Designing a minibinder against a Bacillales universal stress protein

The target is a universal stress protein from Bacillales.

Target sequence: MFKKILVAIDGSEMSDKALEAALSIAKEQGAKVSLLHVGKEVVVPPYMVGEMVYISREYDIDFDEAMKKEGEELLGQAKAKAEKQGIETETIYVKGDPARQIVEQAEENGYQLIVIGSRGLSGFKELMLGSVSHKVSQLANCPVLIVK

Starting binder sequence: QKSSKKFIFILELDDDSKSSFTLKAEKDGKKATFEYSDGKYKVTLDGKNVSVEIKSKNLGDLFALLSGDNLFDLILN

Folding the sequences together gives this model.
């Protein structure tokens, strides 16, 4: 019986469908839902020296803040949808590689189900899974629900 | 041992997710397909049709049932 579900949120239509499926399961099972967004890391090339390193530091800080703000807005919208259906949620923002972070969060915090969207299939209906959903299905130690 | 490891579910929704759906499940390399429509299930196991009575009427109950140690293991074993 699933009591703790992790949903990956990235603002795409596929992640919205994944959220709705997760909320439906949580409603039927009385499960708690955690909403996870993985923000992109900024990598500054090492050959940028002196002034470029200083400028890159300020740019990296502004970029990280913008990415975090965007991620928190996405999580807030998803949380509001869950609250309208009476489902208790919490939000988690982390930076890193999406597939690795999804698996690590699920293991470290004892999630019993991972719910993620498949990759967008507009114009490519023959594609089954995106790179993130594929990697998560290979690496996870708990059940994975991929929503199309 | 890790008997519940590697549960992979792929949900395909035709419209509003409530009237019909296809759930593909994989455990330990074995694959099952559950096609629900009009109150009925069509089940295949590794490409073969299987006569199984499933009383779950919604996605949440079906998913919980399949993720337990009973039904999916019985279908596979």
């Amino acid at each position: 019986m699933f009591k703790k579900i992790l949903v990956a949120i990235d603002g795409s239509e596929m992640s919205d469908k994944a959220l709705e499926a997760a909320l439906s399961i949580a409603k039927e099972q009385g499960a708690k839902v955690s909403l996870l967004h993985v923000g992109k890391e900024v990598v500054v090339p090492p050959y940028m020296v002196g002034e470029m390193v200083y400028i890159s530091r300020e740019y990296d800080i502004d970029f990280d803040e913008a990415m975090k703000k965007e991620g928190e807005e996405l999580l807030g919208q998803a949380k509001a949808k869950a609250e309208k259906q009476g489902i208790e949620t919490e939000t988690i923002y982390v930076k890193g590689d999406p597939a690795r972070q999804i698996v690590e969060q699920a293991e470290e915090n004892g999630y019993q189900l991972i719910v993620i969207g498949s990759r967008g299939l507009s114009g490519f209906k023959e594609l089954m899974l995106g790179s993130v959903s594929h990697k998560v299905s290979q690496l996870a130690n708990c059940p994975v629900l991929i929503v199309k | 041992q890790k008997s519940s490891k590697k549960f992979i579910f792929i949900l395909e929704l035709d419209d509003d997710s409530k009237s019909s759906f296809t759930l593909k499940a994989e455990k330990d390399g074995k694959k099952a397909t559950f096609e629900y429509s009009d109150g009925k299930y069509k089940v295949t196991l590794d490409g073969k049709n299987v006569s199984v009575e499933i009383k779950s009427k919604n996605l949440g109950d079906l998913f919980a049932l399949l993720s337990g140690d009973n039904l999916f293991d019985l279908i596979l074993n």

None of these binders has been made or assayed, so every structure and binding effect is a computed prediction.

What happens when the binder's first strand receives I10M and E12K? The pair is predicted to be damaging. Neither this candidate nor the starting design docks convincingly, so contacts offer no explanation, and the start remains the baseline.

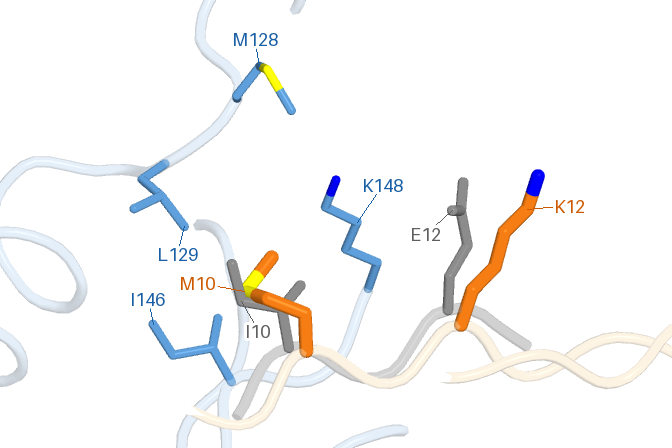
I10M and E12K with target Met128, Leu129, Ile146 and Lys148, showing old side chains in gray, new ones in orange and target residues in blue. Dashes in these pictures mark polar contacts in a single prediction; only those that persist from model to model count as bonds in the text.

How does L23Y, in the second strand, fare? It gives a poorer predicted binder. The side chain becomes larger and more polar, but the binder's placement stays too uncertain to say why that matters.

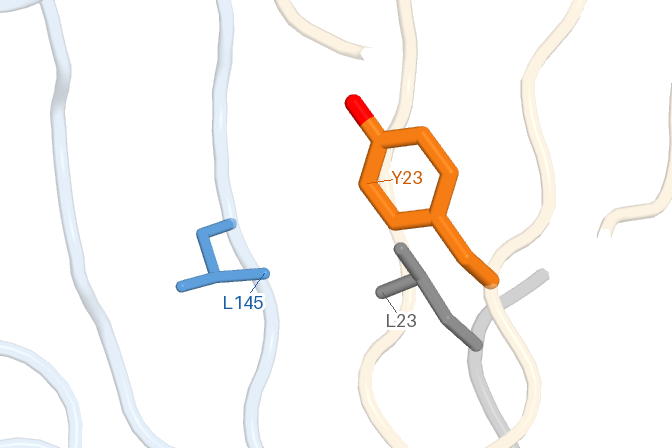
L23Y with target Leu145.

What about I10V in the first strand, together with G60K, D61V and S67P in the first helix? The calculation disfavors the set. Again no reliable complex emerges. Proline often disrupts helices, but no single mutation can be blamed.

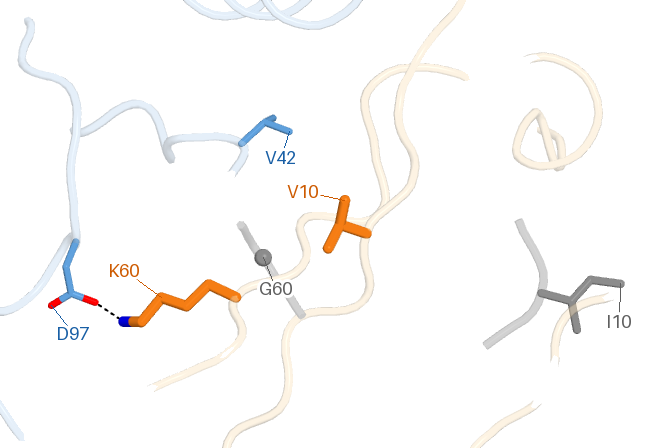
I10V and G60K with target Val42 and Asp97, the old binder laid onto the new pose.

What does L59Y do in the first helix? It is predicted to be advantageous. The binder now has a credible docking position, with Tyr59 against Ala21 and Ser24 of a target helix. The broad ring plausibly covers these small side chains better than leucine can. This candidate becomes the baseline.

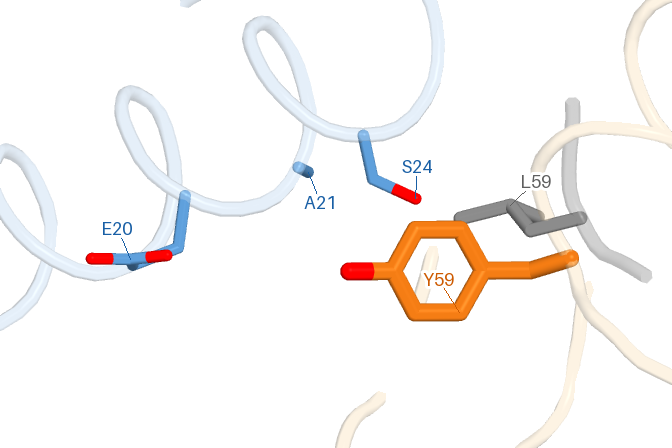
L59Y with target Glu20, Ala21 and Ser24.

Does E12D, in the first strand, change anything? It is predicted to be neutral. Binder Glu12 forms a salt bridge with target Lys148, whereas the shorter aspartate touches that lysine without the bridge, suggesting that the pairing contributes little. The baseline keeps Glu12.

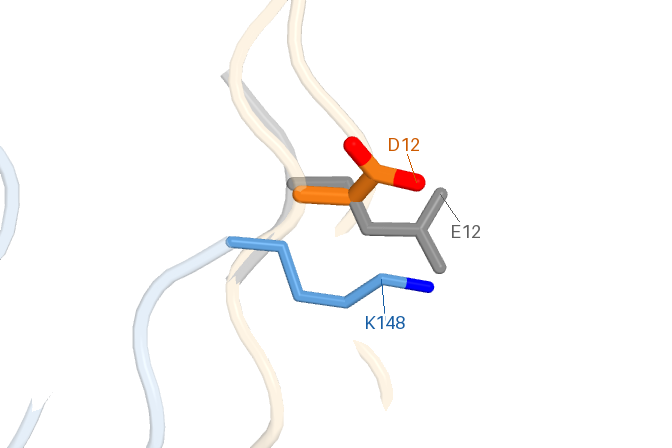
E12D with target Lys148.

What follows from S51T in a loop and F63V in the first helix? The modelled interaction gets stronger. Binder position 51 has no lasting target contact either way. Phe63 reaches target Phe2, Ile25, Leu113 and Leu145, while Val63 meets only Phe2. However, binder Tyr59 now reaches target Ile25, and binder Ala64 gains target Phe2, so the smaller side chain may let the helix settle better. Both mutations enter the baseline.

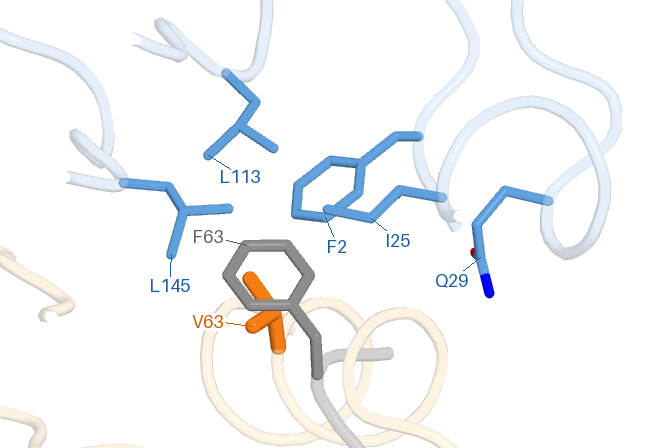
F63V with target Phe2, Ile25, Gln29, Leu113 and Leu145.

How does the binder respond to K6H in a loop and E12L in the first strand? The pair is predicted to be highly deleterious, and the docking becomes unreliable. In the baseline, binder Lys6 lies against target Gln138 and hydrogen-bonds to the backbone of Gln138 and Ala140, while binder Glu12 pairs with target Lys148. Histidine lacks lysine's reach and leucine has no charge. Since E12D gives up the salt bridge harmlessly, losing that bridge alone is an unlikely cause.

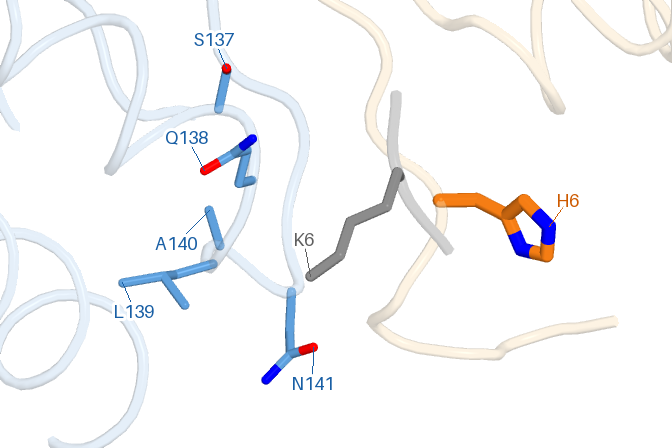
K6H with target Ser137, Gln138, Leu139, Ala140 and Asn141, the variant laid onto the earlier design's pose.

Does I75L, in the second helix, matter? It is predicted to be tolerated, with no real gain or loss. These similar hydrophobic residues both lack steady contact with the target, and the baseline is unchanged.

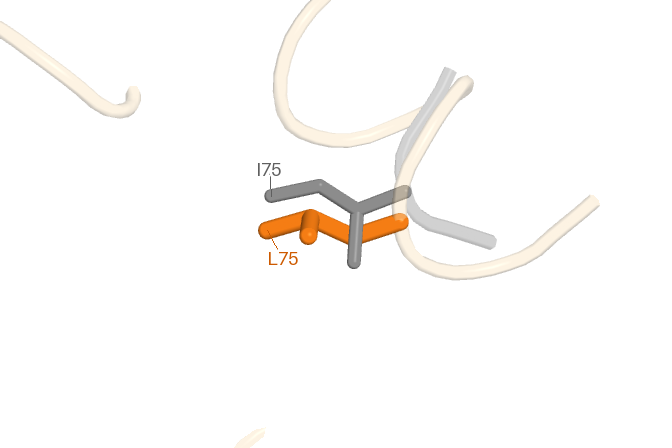
I75L, with no target residue close enough to draw.

What is the effect of F9L in the first strand with Y59F in the first helix? The candidate is a much poorer predicted binder. Yet binder Leu9 retains the backbone hydrogen bonds to target Val144 and Ile146 and the contact with Leu145, and binder Phe59 still covers target Ala21, Ser24 and Ile25. Binder Asn58 even gains a hydrogen bond to target Glu28. The lost ring at 9 or hydroxyl at 59 could matter, but the contacts do not explain the drop.

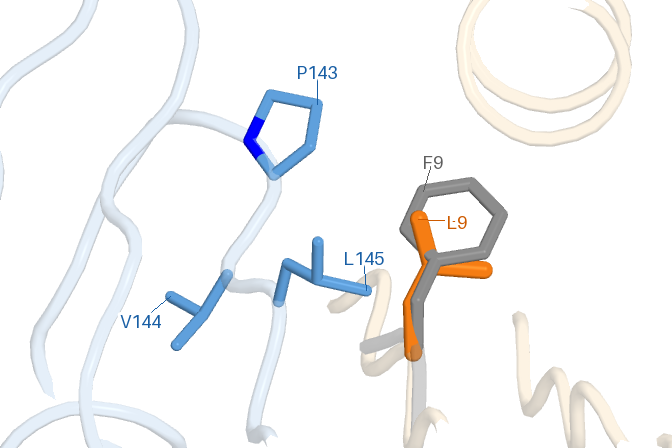
F9L with target Pro143, Val144 and Leu145.

What comes of combining K5I and K18R in loops with D61L and A64G in the first helix? The modelled interaction gets far weaker. Neither loop position engages the target. Binder Leu61 rests on target Glu28, removing a like-charge encounter but also Asp61's hydrogen bond to target Gln29. Binder Ala64 sits against target Phe2 and Gln29, whereas glycine only grazes them and Met1. Although binder Gly60 gains a backbone hydrogen bond to Gln29, thinner packing and a more flexible helix may outweigh it.

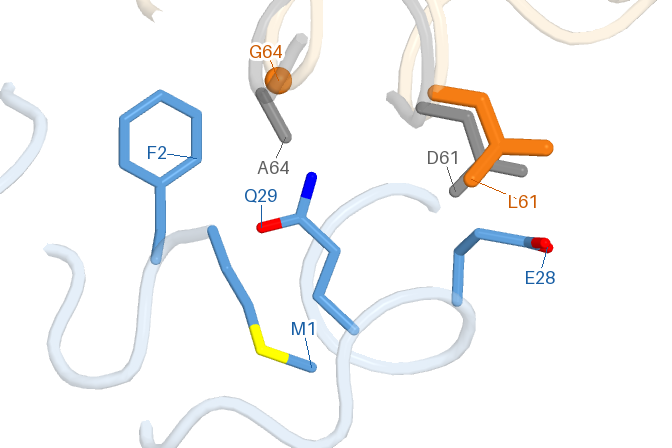
A64G and D61L with target Met1, Phe2, Glu28 and Gln29.

How does Y59A compare with the baseline? It is disfavored by the calculation. Binder Tyr59 spans target Ala21, Ser24 and Ile25, while alanine holds no stable contact. Together with L59Y, this suggests that the patch suits a large aromatic side chain.

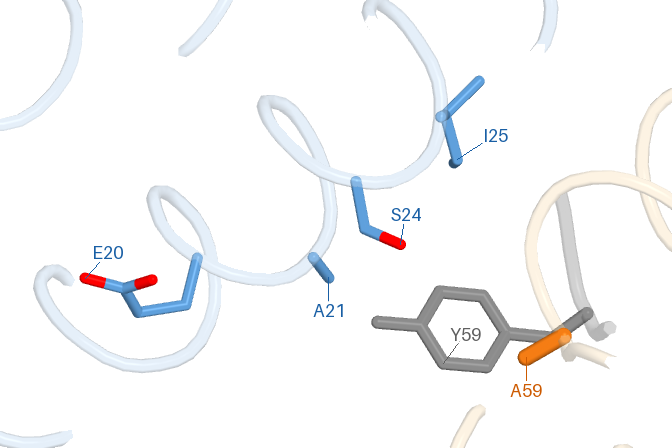
Y59A with target Glu20, Ala21, Ser24 and Ile25.

What if V63F returns phenylalanine to the first helix? This is predicted to be severely damaging. The ring regains target Ile25, Leu113 and Leu145, but its neighbors lose out: binder Asn58 leaves target Glu28, Tyr59 leaves Ile25, and Asp61 loses its hydrogen bond to Gln29. Its bulk seems to keep the helix from seating well. Because binder Thr51 is still present, this also points to F63V as the source of the earlier gain.

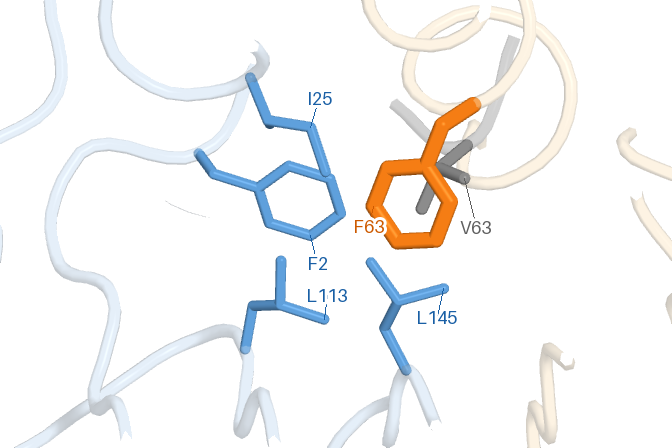
V63F with target Phe2, Ile25, Leu113 and Leu145.

What does L11P do in the first strand? The calculation strongly disfavors it, and no dependable complex remains. Binder Leu11 makes backbone hydrogen bonds with target Ile146 and Lys148. Proline has no amide hydrogen to donate and fits poorly in a sheet, so it probably breaks the pairing of the two strands.

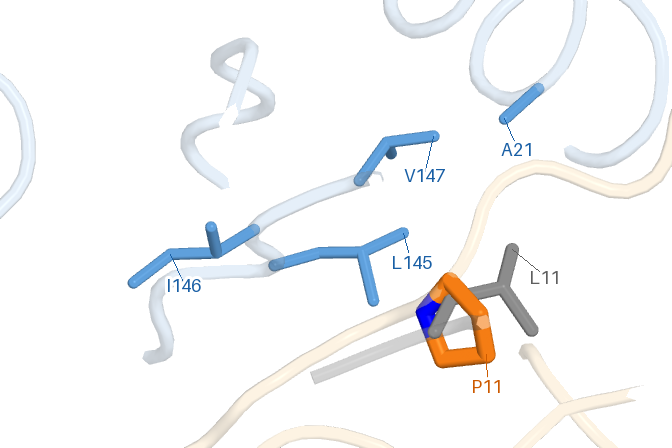
L11P with target Ala21, Leu145, Ile146 and Val147, the variant laid onto the earlier design's pose.

How do E12D in the first strand, S19N and N58S in loops, and L76F in the second helix perform together? They yield a better predicted binder. Binder Ser58 hydrogen-bonds to target Glu28, which Asn58 merely touches. Binder Asp12 gives up the salt bridge and just brushes target Lys148, while positions 19 and 76 have no sustained target contact. With E12D neutral earlier, the serine's bond is a plausible contributor, though it is not tested alone. All four mutations join the baseline.

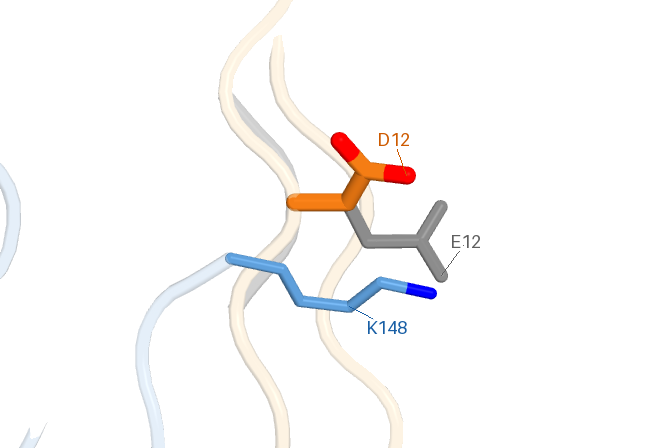
E12D with target Lys148.

What about L65K in the first helix? It is predicted to be strongly deleterious, although neither side chain engages the target. Binder Asp12 and Leu13 gain contact with target Lys148, but binder Lys6 leaves target Gln138 and Asp61 loses its bond to target Gln29. Leucine may support the binder's own core, where a charge would unsettle the fold.

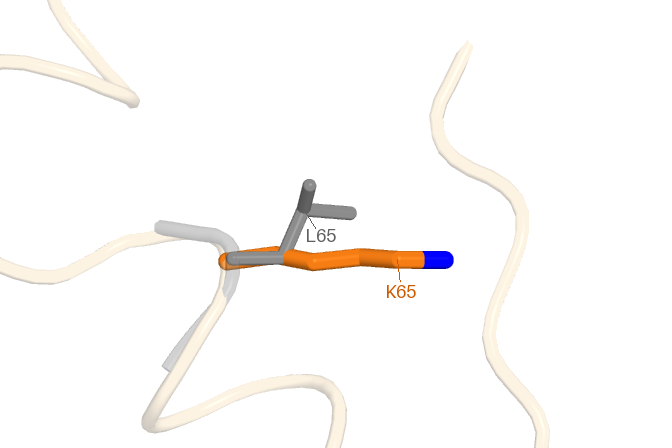
L65K, with no target residue close enough to draw.

How does D61P affect the first helix and its interface? The modelled interaction becomes much weaker, and the binder shifts. Pro61 loses Asp61's hydrogen bond to target Gln29, along with its like-charge proximity to Glu28. Binder residues 11 to 13 gain packing along the target strand, but binder Lys6 leaves target Gln138, and binder Phe7 loses target Pro143 and its backbone pairing with Val144. A distorted helix could explain such distant changes.

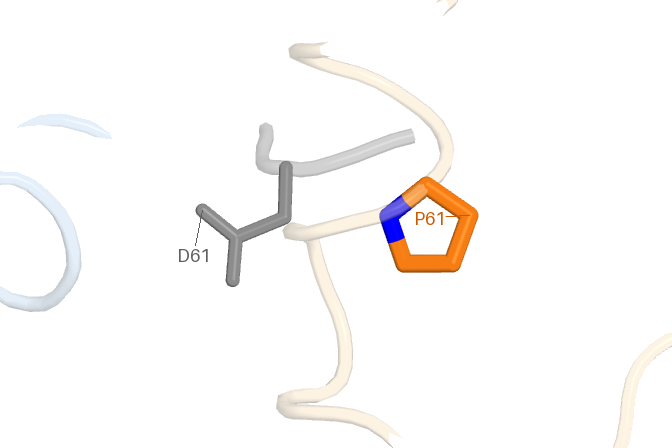
D61P, the old binder laid onto the new pose, with no target residue close enough to draw.

The best design overall carries E12D, S19N, S51T, N58S, L59Y, F63V and L76F. It is a far better predicted binder than the start, and its interface is modelled with confidence.

Final binder sequence: QKSSKKFIFILDLDDDSKNSFTLKAEKDGKKATFEYSDGKYKVTLDGKNVTVEIKSKSYGDLVALLSGDNLFDLIFN

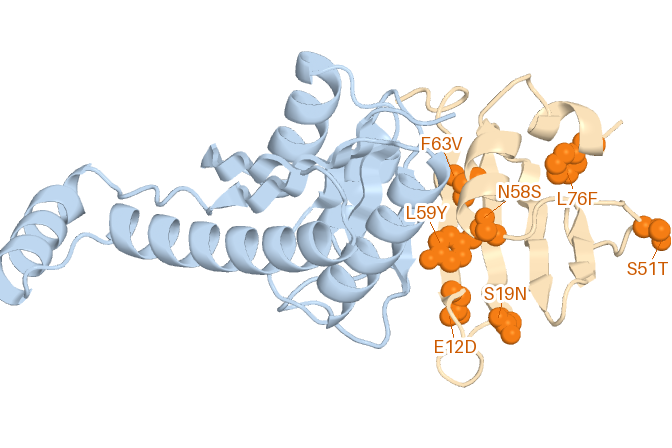
The final complex, with the target pale blue, the binder pale orange and side chains that differ from the start as orange spheres.

For this target, the predictions favor an unbroken binder strand whose Phe7, Phe9 and Leu11 pair through the backbone with target Val144, Ile146 and Lys148. The binder's rings at 7 and 9 cover target Pro143, with Phe9 also on Leu145. Binder Lys6, Ile8 and Ile10 meet target Gln138, Ser137 and Lys148, respectively, and a salt bridge from binder position 12 appears optional.

Along the binder's helix, they favor tyrosine at 59 over target Ala21, Ser24 and Ile25, and compact Val63, Ala64 and Ser67 around target Phe2. Polar Ser58 and Asp61 supply hydrogen bonds to target Glu28 and Gln29, though their individual worth is uncertain. The predictions argue against proline at binder positions 11 or 61, alanine or leucine at 59, bulky phenylalanine at 63, and lysine in place of hydrophobic Leu65.